Student: A loop tryptophan catches my eye on this target, the DUF7689 domain-containing protein from Chloroflexota, because large aromatic side chains often anchor a binder. Here are the sequences I'm starting from.
Target: MDSQRERYFPNLIRGQYQDTSSEDPFYNCIAWSVGDESRWWQPSGRAEHYWPPGFPIDDYSVNTLVAVFQQFGFELCETADLDQGYEKIAVYASPDRDYAHTARQLVDGRWASKMGEWEDIEHDTVDVLEGQTYGTAQTFLHRPTDGE
Starting binder: GRRRSAASRRLRRLRAAMLDVFDLMIEMAREDGVDEIAELLEEMRSASPDERERKLAELEDILRTRRDLPPYYHIFFFILFKRVKKYNRSLRRQ

Folding the sequences together gives this model.
């Protein structure tokens, strides 16, 4: 385990997690949450970044990210609980309500996170990655898994 | 008045949040022995708001080019980028 990672994600020491071998720099956690593994999603206004048309550039608010996810079939839900027949994401945000990270729920109720250039990790609960770096996971969205 | 006081407190909180990430990244870069990045971050920390924003592109280019950096540099750059932009945007609204 990388001790530098534990410094910046302090709940990793106490949390249950497992590194995976999956790593891909072409897309980020937001893209991955909607099933896009080909683009980096960020409202930066830069040509190499994607952001859906109709949503503002330079807006990193949770409210705008929720609206983007809703366009992709997600709806707000109240808890981190596993809901059979649904896929779920958690949005991490700082107290100023800017998001910093999203995690996807696995079929067994654990969570998977794409952490930039680090190996992806699977973690038992959303609180494992909470702290000053990503903030807290207080916003959840889900959509039916049969939406092919 | 009260509305002016609230705006000033918000601006101070945004500035403090931005500077906290600068201080964290400077310490991180010094501990890692990456003096080029630490020096640029120190210049940005003390720069004017407009110069700080312009130097974000320079920092990003270094991070993209340096393939030997630990992964947390890109995570913290994303946080820094957002906080610099948010502080500057709040300043312009004054």
């Amino acid at each position: 385990m990388d001790s530098q990672r534990e410094r910046y994600f302090p709940n990793l020491i106490r949390g249950q997690y497992q590194d995976t071998s999956s790593e891909d720099p072409f897309y980020n956690c937001i893209a991955w949450s909607v099933g896009d593994e080909s683009r980096w999603w960020q409202p930066s206004g830069r040509a190499e970044h994607y952001w859906p048309p109709g949503f503002p550039i330079d807006d990193y608010s949770v409210n705008t990210l929720v609206a983007v996810f809703q366009q992709f079939g997600f709806e707000l839900c109240e808890t981190a609980d596993l809901d059979q027949g649904y896929e779920k994401i958690a949005v991490y945000a700082s107290p100023d309500r800017d998001y910093a990270h999203t995690a996807r729920q696995l079929v067994d109720g654990r969570w998977a996170s794409k952490m930039g250039e680090w190996e992806d990790i699977e973690h038992d609960t959303v609180d494992v990655l909470e702290g000053q770096t990503y903030g807290t996971a207080q916003t959840f969205l889900h959509r039916p898994t049969d939406g092919e | 008045g009260r509305r002016r006081s609230a705006a000033s407190r918000r601006l101070r909180r945004l500035r403090a949040a931005m500077l906290d990430v600068f201080d964290l990244m400077i310490e991180m870069a010094r501990e890692d022995g990456v003096d080029e990045i630490a020096e640029l971050l120190e210049e940005m920390r003390s720069a004017s708001p407009d110069e700080r924003e312009r130097k974000l592109a320079e920092l990003e280019d270094i991070l993209r080019t340096r393939r030997d950096l630990p992964p947390y540099y890109h995570i913290f750059f994303f946080i820094l980028f957002k906080r610099v932009k948010k502080y500057n945007r709040s300043l312009r609204r004054q």

Tutor: That is Trp118, and in the modelled complex the binder's helix 4 covers it with Pro71, Tyr72 and Ile75. Everything we discuss is computed: a structure prediction model supplies both the poses and the verdicts on binding, and no assay has measured either. Helix 4 is the main contact surface. Its Phe76 lies against the target's Tyr8, Phe78 reaches Gln42, Tyr60 and Ala100, and Lys85 and Lys86 pair with the acidic Asp58, Asp96 and Asp98. Helix 1 adds Met28 and Glu31 near the target's Tyr8 and Arg7, while helix 3 brings Glu60 to the target's Arg46.

Student: Start with Phe78→Tyr/Lys85→Leu, both on helix 4. Phe78 rests on the target's Gln42, Tyr60 and Ala100, and Lys85 forms a salt bridge with Asp58. Is this variant better, worse, or the same as the parent for binding the target?

Tutor: Worse, by prediction, so the parent stays. Neither new side chain is placed with confidence, so there are no new contacts to read. Leucine cannot replace lysine's charge beside Asp58, which may contribute, but with two mutations together the blame can't be assigned.

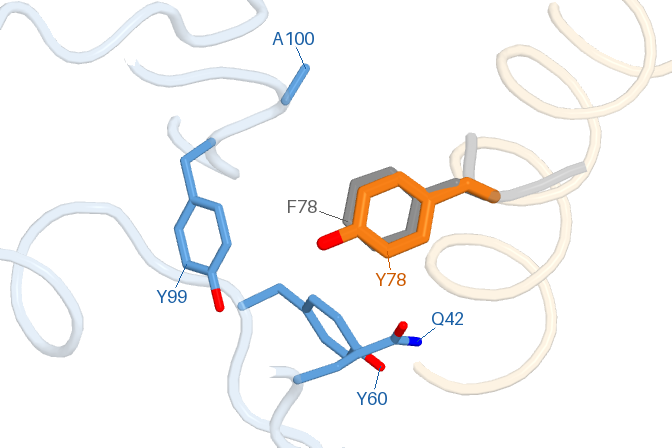
Close-up of Phe78→Tyr with the target's Gln42, Tyr60, Tyr99 and Ala100; the old side chain is gray, the new one orange and the target's residues blue. These views use one predicted model apiece and draw its polar contacts as dashes; only those that persist from model to model count as bonds in the text.

Student: Now helix 1. Glu31 makes a salt bridge with the target's Arg7. What's Glu31→Ala likely to do to binding?

Tutor: Likely nothing, according to the model, and the parent is unchanged. Ala31 has no lasting contact with the target. Elsewhere, the binder's Phe81 now touches Tyr60, while Lys86 no longer lies against Asp98. The Arg7 salt bridge is probably worth little here, perhaps because charged pairs at an interface edge are often shared with water.

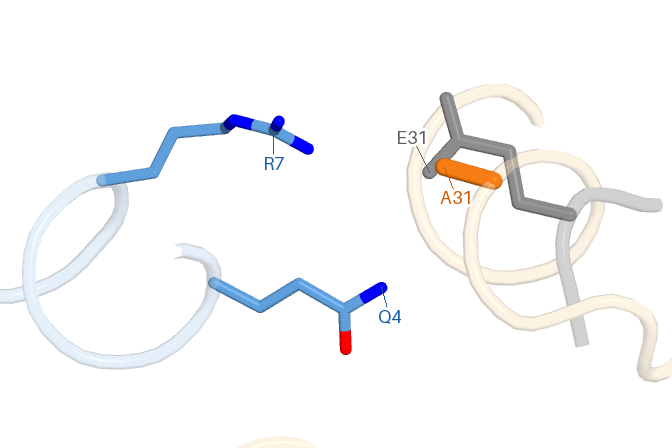
Close-up of Glu31→Ala with the target's Gln4 and Arg7.

Student: I'm deciding whether to order Glu31→Asp/Glu60→Gln. In the parent, Glu31 pairs with Arg7, and Glu60 on helix 3 pairs with Arg46 while sitting near the like-charged Glu48. Does this variant bind the target better or worse than the parent?

Tutor: Neither; it's predicted to be about the same, and the parent carries on. Asp31 keeps the salt bridge to Arg7, as its matching charge would allow. Gln60 trades its salt bridge for a hydrogen bond to Arg46, and being neutral, it also removes the repulsion with Glu48. Those effects may roughly cancel, though the pair doesn't show what each mutation does alone.

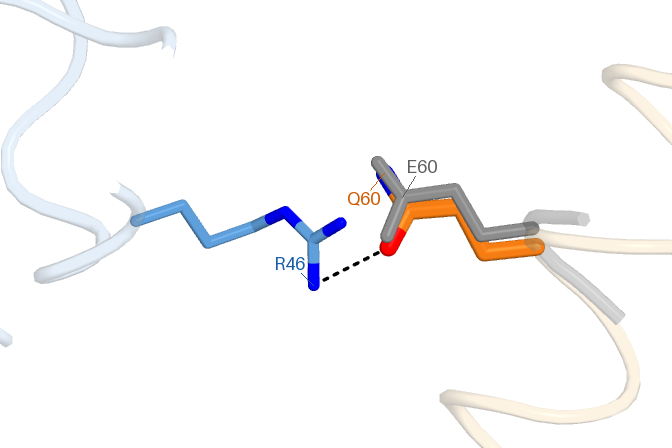
Close-up of Glu60→Gln with the target's Arg46.

Student: Back to position 31 alone, with Glu31 still bridging to Arg7 in the parent. Would you keep the Glu31→Met variant or drop it?

Tutor: Either way; binding isn't expected to shift, and the parent stays as it is. Met31 makes only slight contact with Arg7. A flexible, nonpolar side chain gives up the charge pairing, yet the prediction registers no cost, in line with the alanine result.

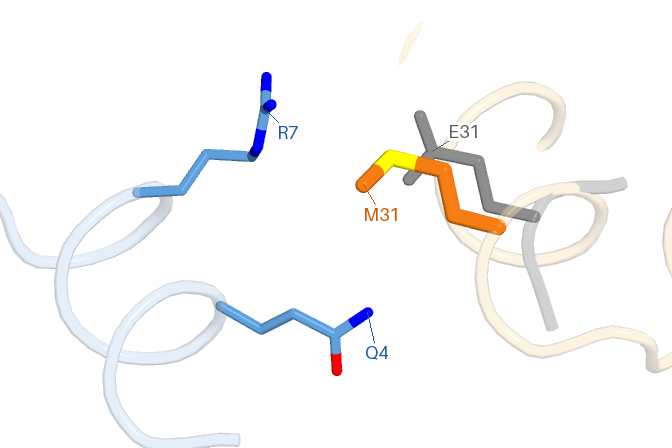
Close-up of Glu31→Met with the target's Gln4 and Arg7.

Student: Next is Phe78→Val, a single mutation on helix 4. The phenylalanine lies against Gln42, Tyr60 and Ala100. Is the variant better, worse, or the same as the parent?

Tutor: Worse, the model predicts, so Phe78 stays in the parent. Val78 has no pose clear enough to interpret. Valine is smaller and has no aromatic ring, so it probably fills less of the space among those three target residues.

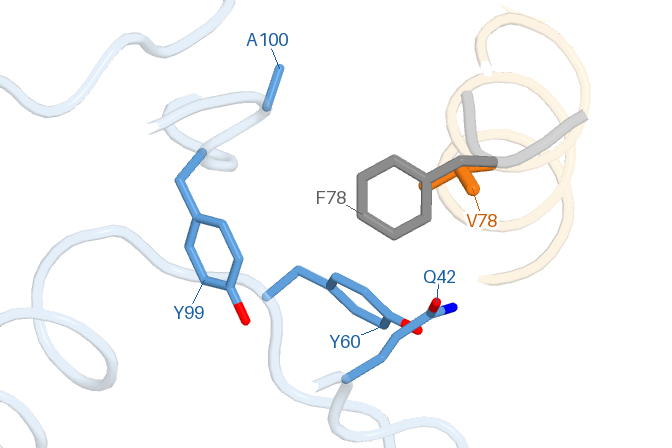
Close-up of Phe78→Val with the target's Gln42, Tyr60, Tyr99 and Ala100.

Student: One more at position 31, where the parent's glutamate pairs with Arg7. What's Glu31→Leu likely to do to binding?

Tutor: Likely nothing, in the model's view, and the parent doesn't change. Leu31 holds no stable contact with the target, and the binder's Arg64 is no longer listed near the like-charged Arg46. Alanine, methionine and leucine all leave the prediction level, so this position appears tolerant of losing its charge.

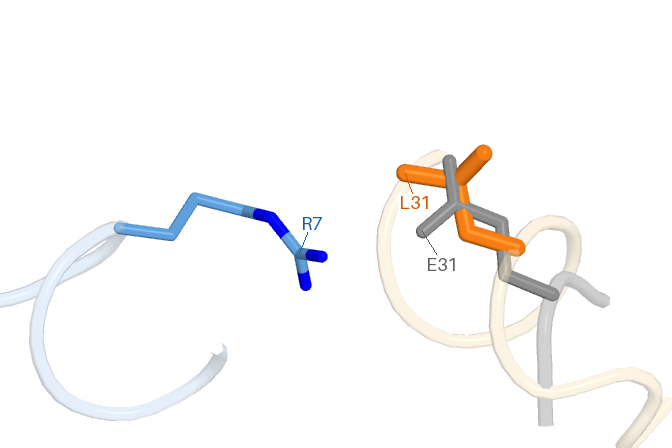
Close-up of Glu31→Leu with the target's Arg7.

Student: I'm deciding whether to order Lys82→Val. On helix 4, Lys82 lies along Tyr60, and its side chain hydrogen-bonds to the backbone of Tyr99. Does the variant bind better or worse than the parent?

Tutor: Better; binding is predicted to improve, and Val82 becomes part of the new parent. It sits against Tyr60 and Asp98. Around it, the binder's Arg13 gains a salt bridge with Asp96 and Phe81 reaches Tyr60, while Lys85 loses its bridge to Asp58 and Phe78 its contact with Ala100. A compact nonpolar side chain probably suits Tyr60's ring, though the surrounding changes may matter too.

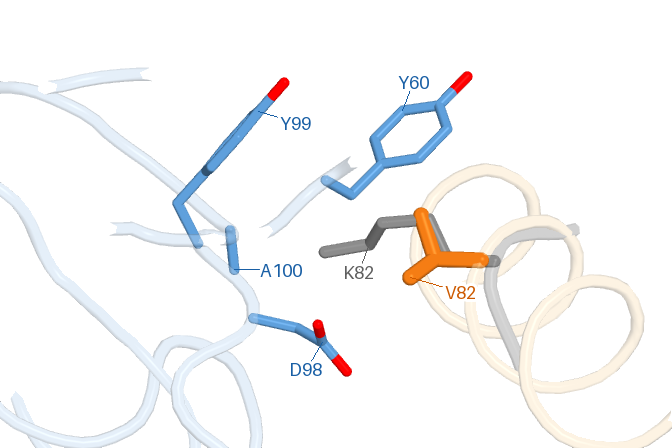
Close-up of Lys82→Val with the target's Tyr60, Asp98, Tyr99 and Ala100.

Student: With Val82 in place, Phe78 touches Gln42 and Tyr60. Now Phe78→Tyr comes by itself. Would you keep this variant or drop it?

Tutor: Drop it; binding is predicted to suffer, and the parent keeps Phe78. The contact list alone wouldn't tell you so: Tyr78 touches Gln42, Tyr60 and Ala100 and adds a side-chain hydrogen bond to the backbone of Tyr99. The added hydroxyl may cost more in this largely buried spot than its new bond returns, but that is an inference.

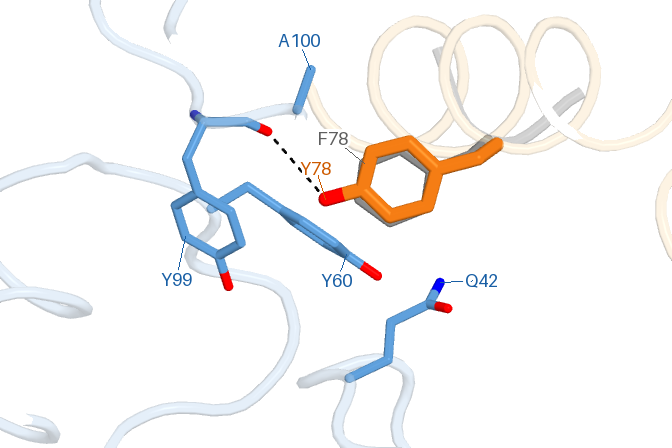
Close-up of Phe78→Tyr in the Val82 parent, with the target's Gln42, Tyr60, Tyr99 and Ala100.

Student: Take Glu27→Leu/Lys85→Glu. In this parent, Glu27 on helix 1 only grazes Arg7, and Lys85 on helix 4 only grazes Asp58. Is the variant better, worse, or the same as the parent?

Tutor: Much worse, by prediction, so neither mutation is carried forward. Neither new side chain has a dependable pose. Glu85 would put a negative charge near the target's Asp58, where repulsion is a plausible problem. Still, Leu27 arrives at the same time, so the two can't be separated.

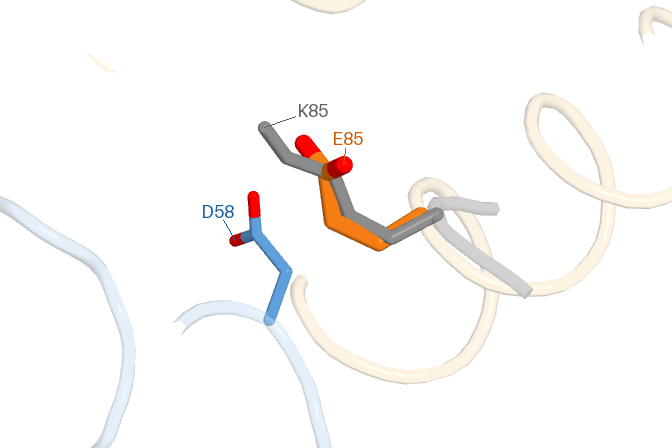
Close-up of Lys85→Glu with the target's Asp58.

Student: Now Tyr72→Ile/Phe81→Arg, both on helix 4. Tyr72 lies against Gln4, Tyr8 and Trp118 and hydrogen-bonds to Gln4; Phe81 rests on Tyr60. What is this pair likely to do to binding?

Tutor: Likely enhance it, the model suggests, and both mutations join the parent. Ile72 keeps its contact with Gln4, Tyr8 and Trp118 but gives up the hydrogen bond. Arg81 gains a salt bridge with Asp58, a hydrogen bond to Tyr60 and another to the backbone of Ser44. Arginine's positive charge suits the nearby aspartate, but the gain belongs to the pair, not to either mutation alone.

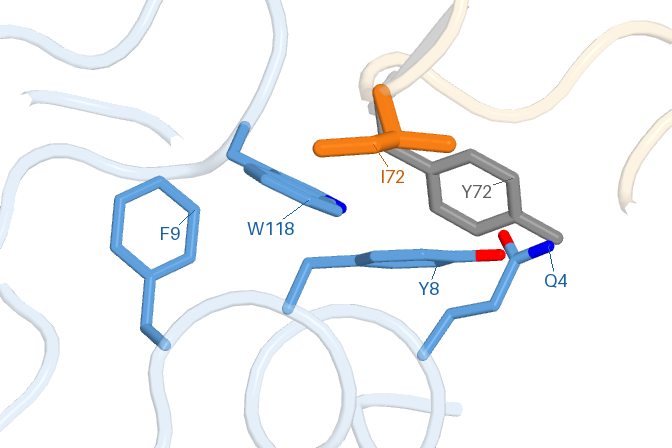
Close-up of Tyr72→Ile with the target's Gln4, Tyr8, Phe9 and Trp118.

Student: I'm deciding whether to order Val82→Phe. Val82 sits against Tyr60 and Asp98. Does a bigger, aromatic side chain there bind better or worse than the parent?

Tutor: Worse; binding is predicted to drop sharply, and Val82 stays. Phe82 touches the same two target residues, so its own contacts don't explain the result. Nearby, Lys86 loses its hydrogen bond to the backbone of Asp96, and Ile79 moves onto Ala100. Phenylalanine's bulk may disturb its surroundings.

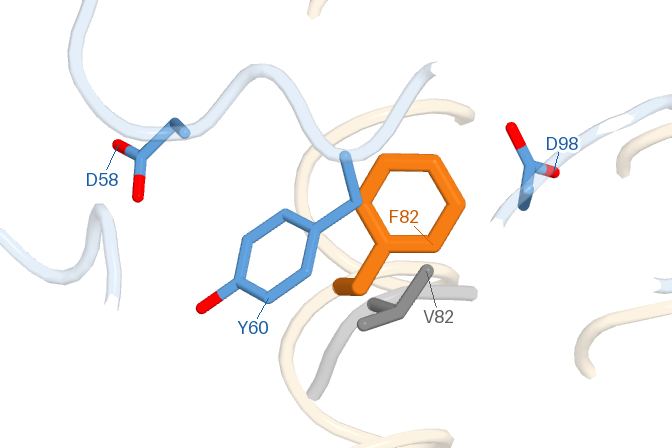
Close-up of Val82→Phe with the target's Asp58, Tyr60 and Asp98.

Student: On helix 3, Arg64 forms a salt bridge with the target's Glu48 but also sits near the like-charged Arg46. Would you keep the Arg64→Gln variant or drop it?

Tutor: Either way; binding isn't predicted to shift, and the parent keeps Arg64. Gln64 makes only light contact with Arg46 and Glu48. Neutralizing the side chain removes an attraction and a repulsion together, which may be why the balance holds.

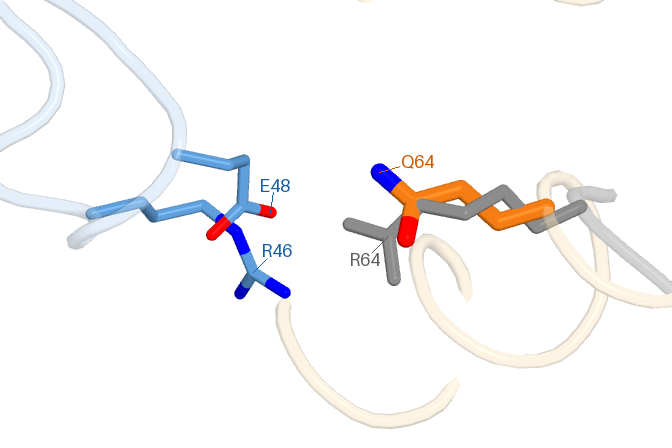
Close-up of Arg64→Gln with the target's Arg46 and Glu48.

Student: Glu60, also on helix 3, lies against Arg46 and pairs with it, with Glu48 close by. Is the Glu60→Phe variant better, worse, or the same as the parent?

Tutor: The same, as far as the model can tell, so the parent is unchanged. Phe60 rests on Arg46 and His49 instead. The new surface contact may make up for the lost salt bridge, and losing the charge also ends the repulsion with Glu48.

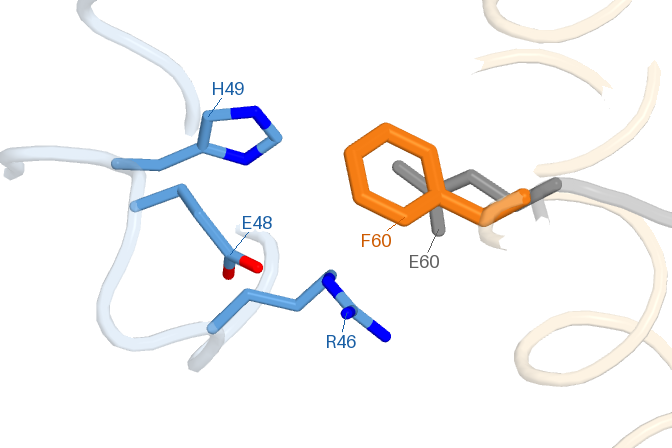
Close-up of Glu60→Phe with the target's Arg46, Glu48 and His49.

Student: Ala57 is on helix 3 too, but it has no lasting contact with the target. What's Ala57→Asn likely to do to binding?

Tutor: Likely enhance it, by prediction, and Asn57 enters the parent. It now lies against Arg46. Elsewhere, Ile75 reaches Met115 and Arg81 hydrogen-bonds to Gln42, while Asp61 comes near the like-charged Glu48. Asparagine's larger, polar side chain plausibly suits Arg46 better than alanine, though the other shifts may share in the gain.

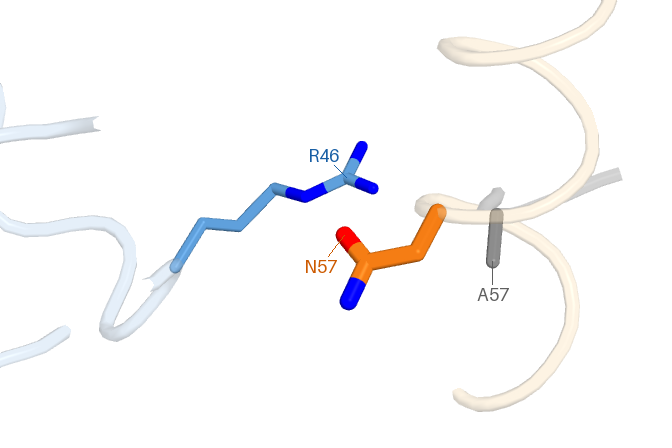
Close-up of Ala57→Asn with the target's Arg46.

Student: I'm deciding whether to order Asp61→Glu. On helix 3, Asp61 has a salt bridge with Arg46 and sits near Glu48. Does the variant bind better or worse than the parent?

Tutor: Worse; binding is predicted to drop, so Asp61 stays. Glu61 has the same charge but no steady contact with the target. Asn57 switches from lying against Arg46 to hydrogen-bonding with it, and Arg81 loses its bond to Gln42. The longer side chain probably doesn't suit the spacing that lets aspartate pair with Arg46.

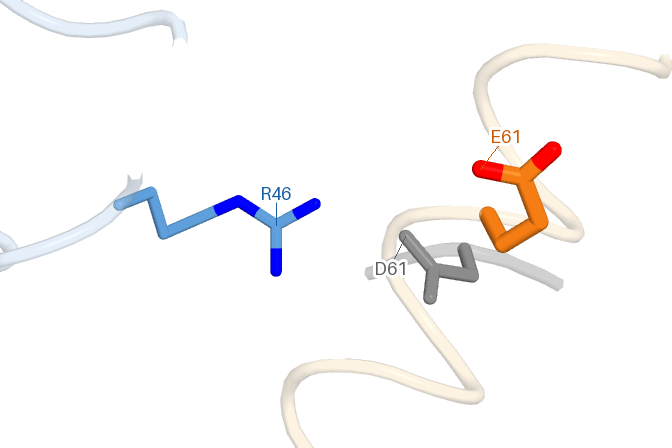
Close-up of Asp61→Glu with the target's Arg46.

Student: Which design comes out on top, then?

Tutor: The parent we've just kept, which carries Ala57→Asn, Tyr72→Ile, Phe81→Arg and Lys82→Val. It is predicted to bind far better than the starting design, with a confidently modelled interface.
Final binder: GRRRSAASRRLRRLRAAMLDVFDLMIEMAREDGVDEIAELLEEMRSASPDERERKLNELEDILRTRRDLPPIYHIFFFILRVRVKKYNRSLRRQ

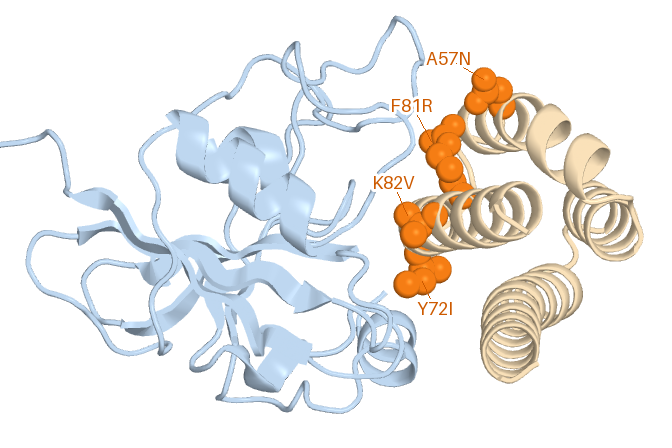
The whole final complex, with the target in pale blue, the binder in pale orange and the side chains that differ from the start as orange spheres.

Student: So what does this target want from a binder?

Tutor: The predictions favor a mostly nonpolar helix 4 with positive charges placed near the target's aspartates. Position 78 wants phenylalanine: valine loses ground, and so does tyrosine, even alone. Position 82, against Tyr60 and Asp98, favors compact valine over lysine or bulky phenylalanine. Isoleucine at 72, by Trp118 and Tyr8, and arginine at 81, near Asp58, are favored as a pair, with their separate shares unknown.

On helix 3, Arg46 is the residue to satisfy. Asparagine at 57 and aspartate at 61 are favored, and lengthening 61 to glutamate is best avoided. Positions 60 and 64 tolerate the changes tried, as does 31 on helix 1, so their charged contacts look less decisive.

Lysine at 85 is a sensible choice beside Asp58, but its replacements were only tried alongside other mutations, so that lesson stays tentative. Met28, Phe76 and Ile79 also make contacts in the final model, but nothing here varies them, so their importance remains open. The broader lesson is to judge fit as well as contact: Tyr78 and Phe82 both touch the target, yet both are predicted to weaken binding.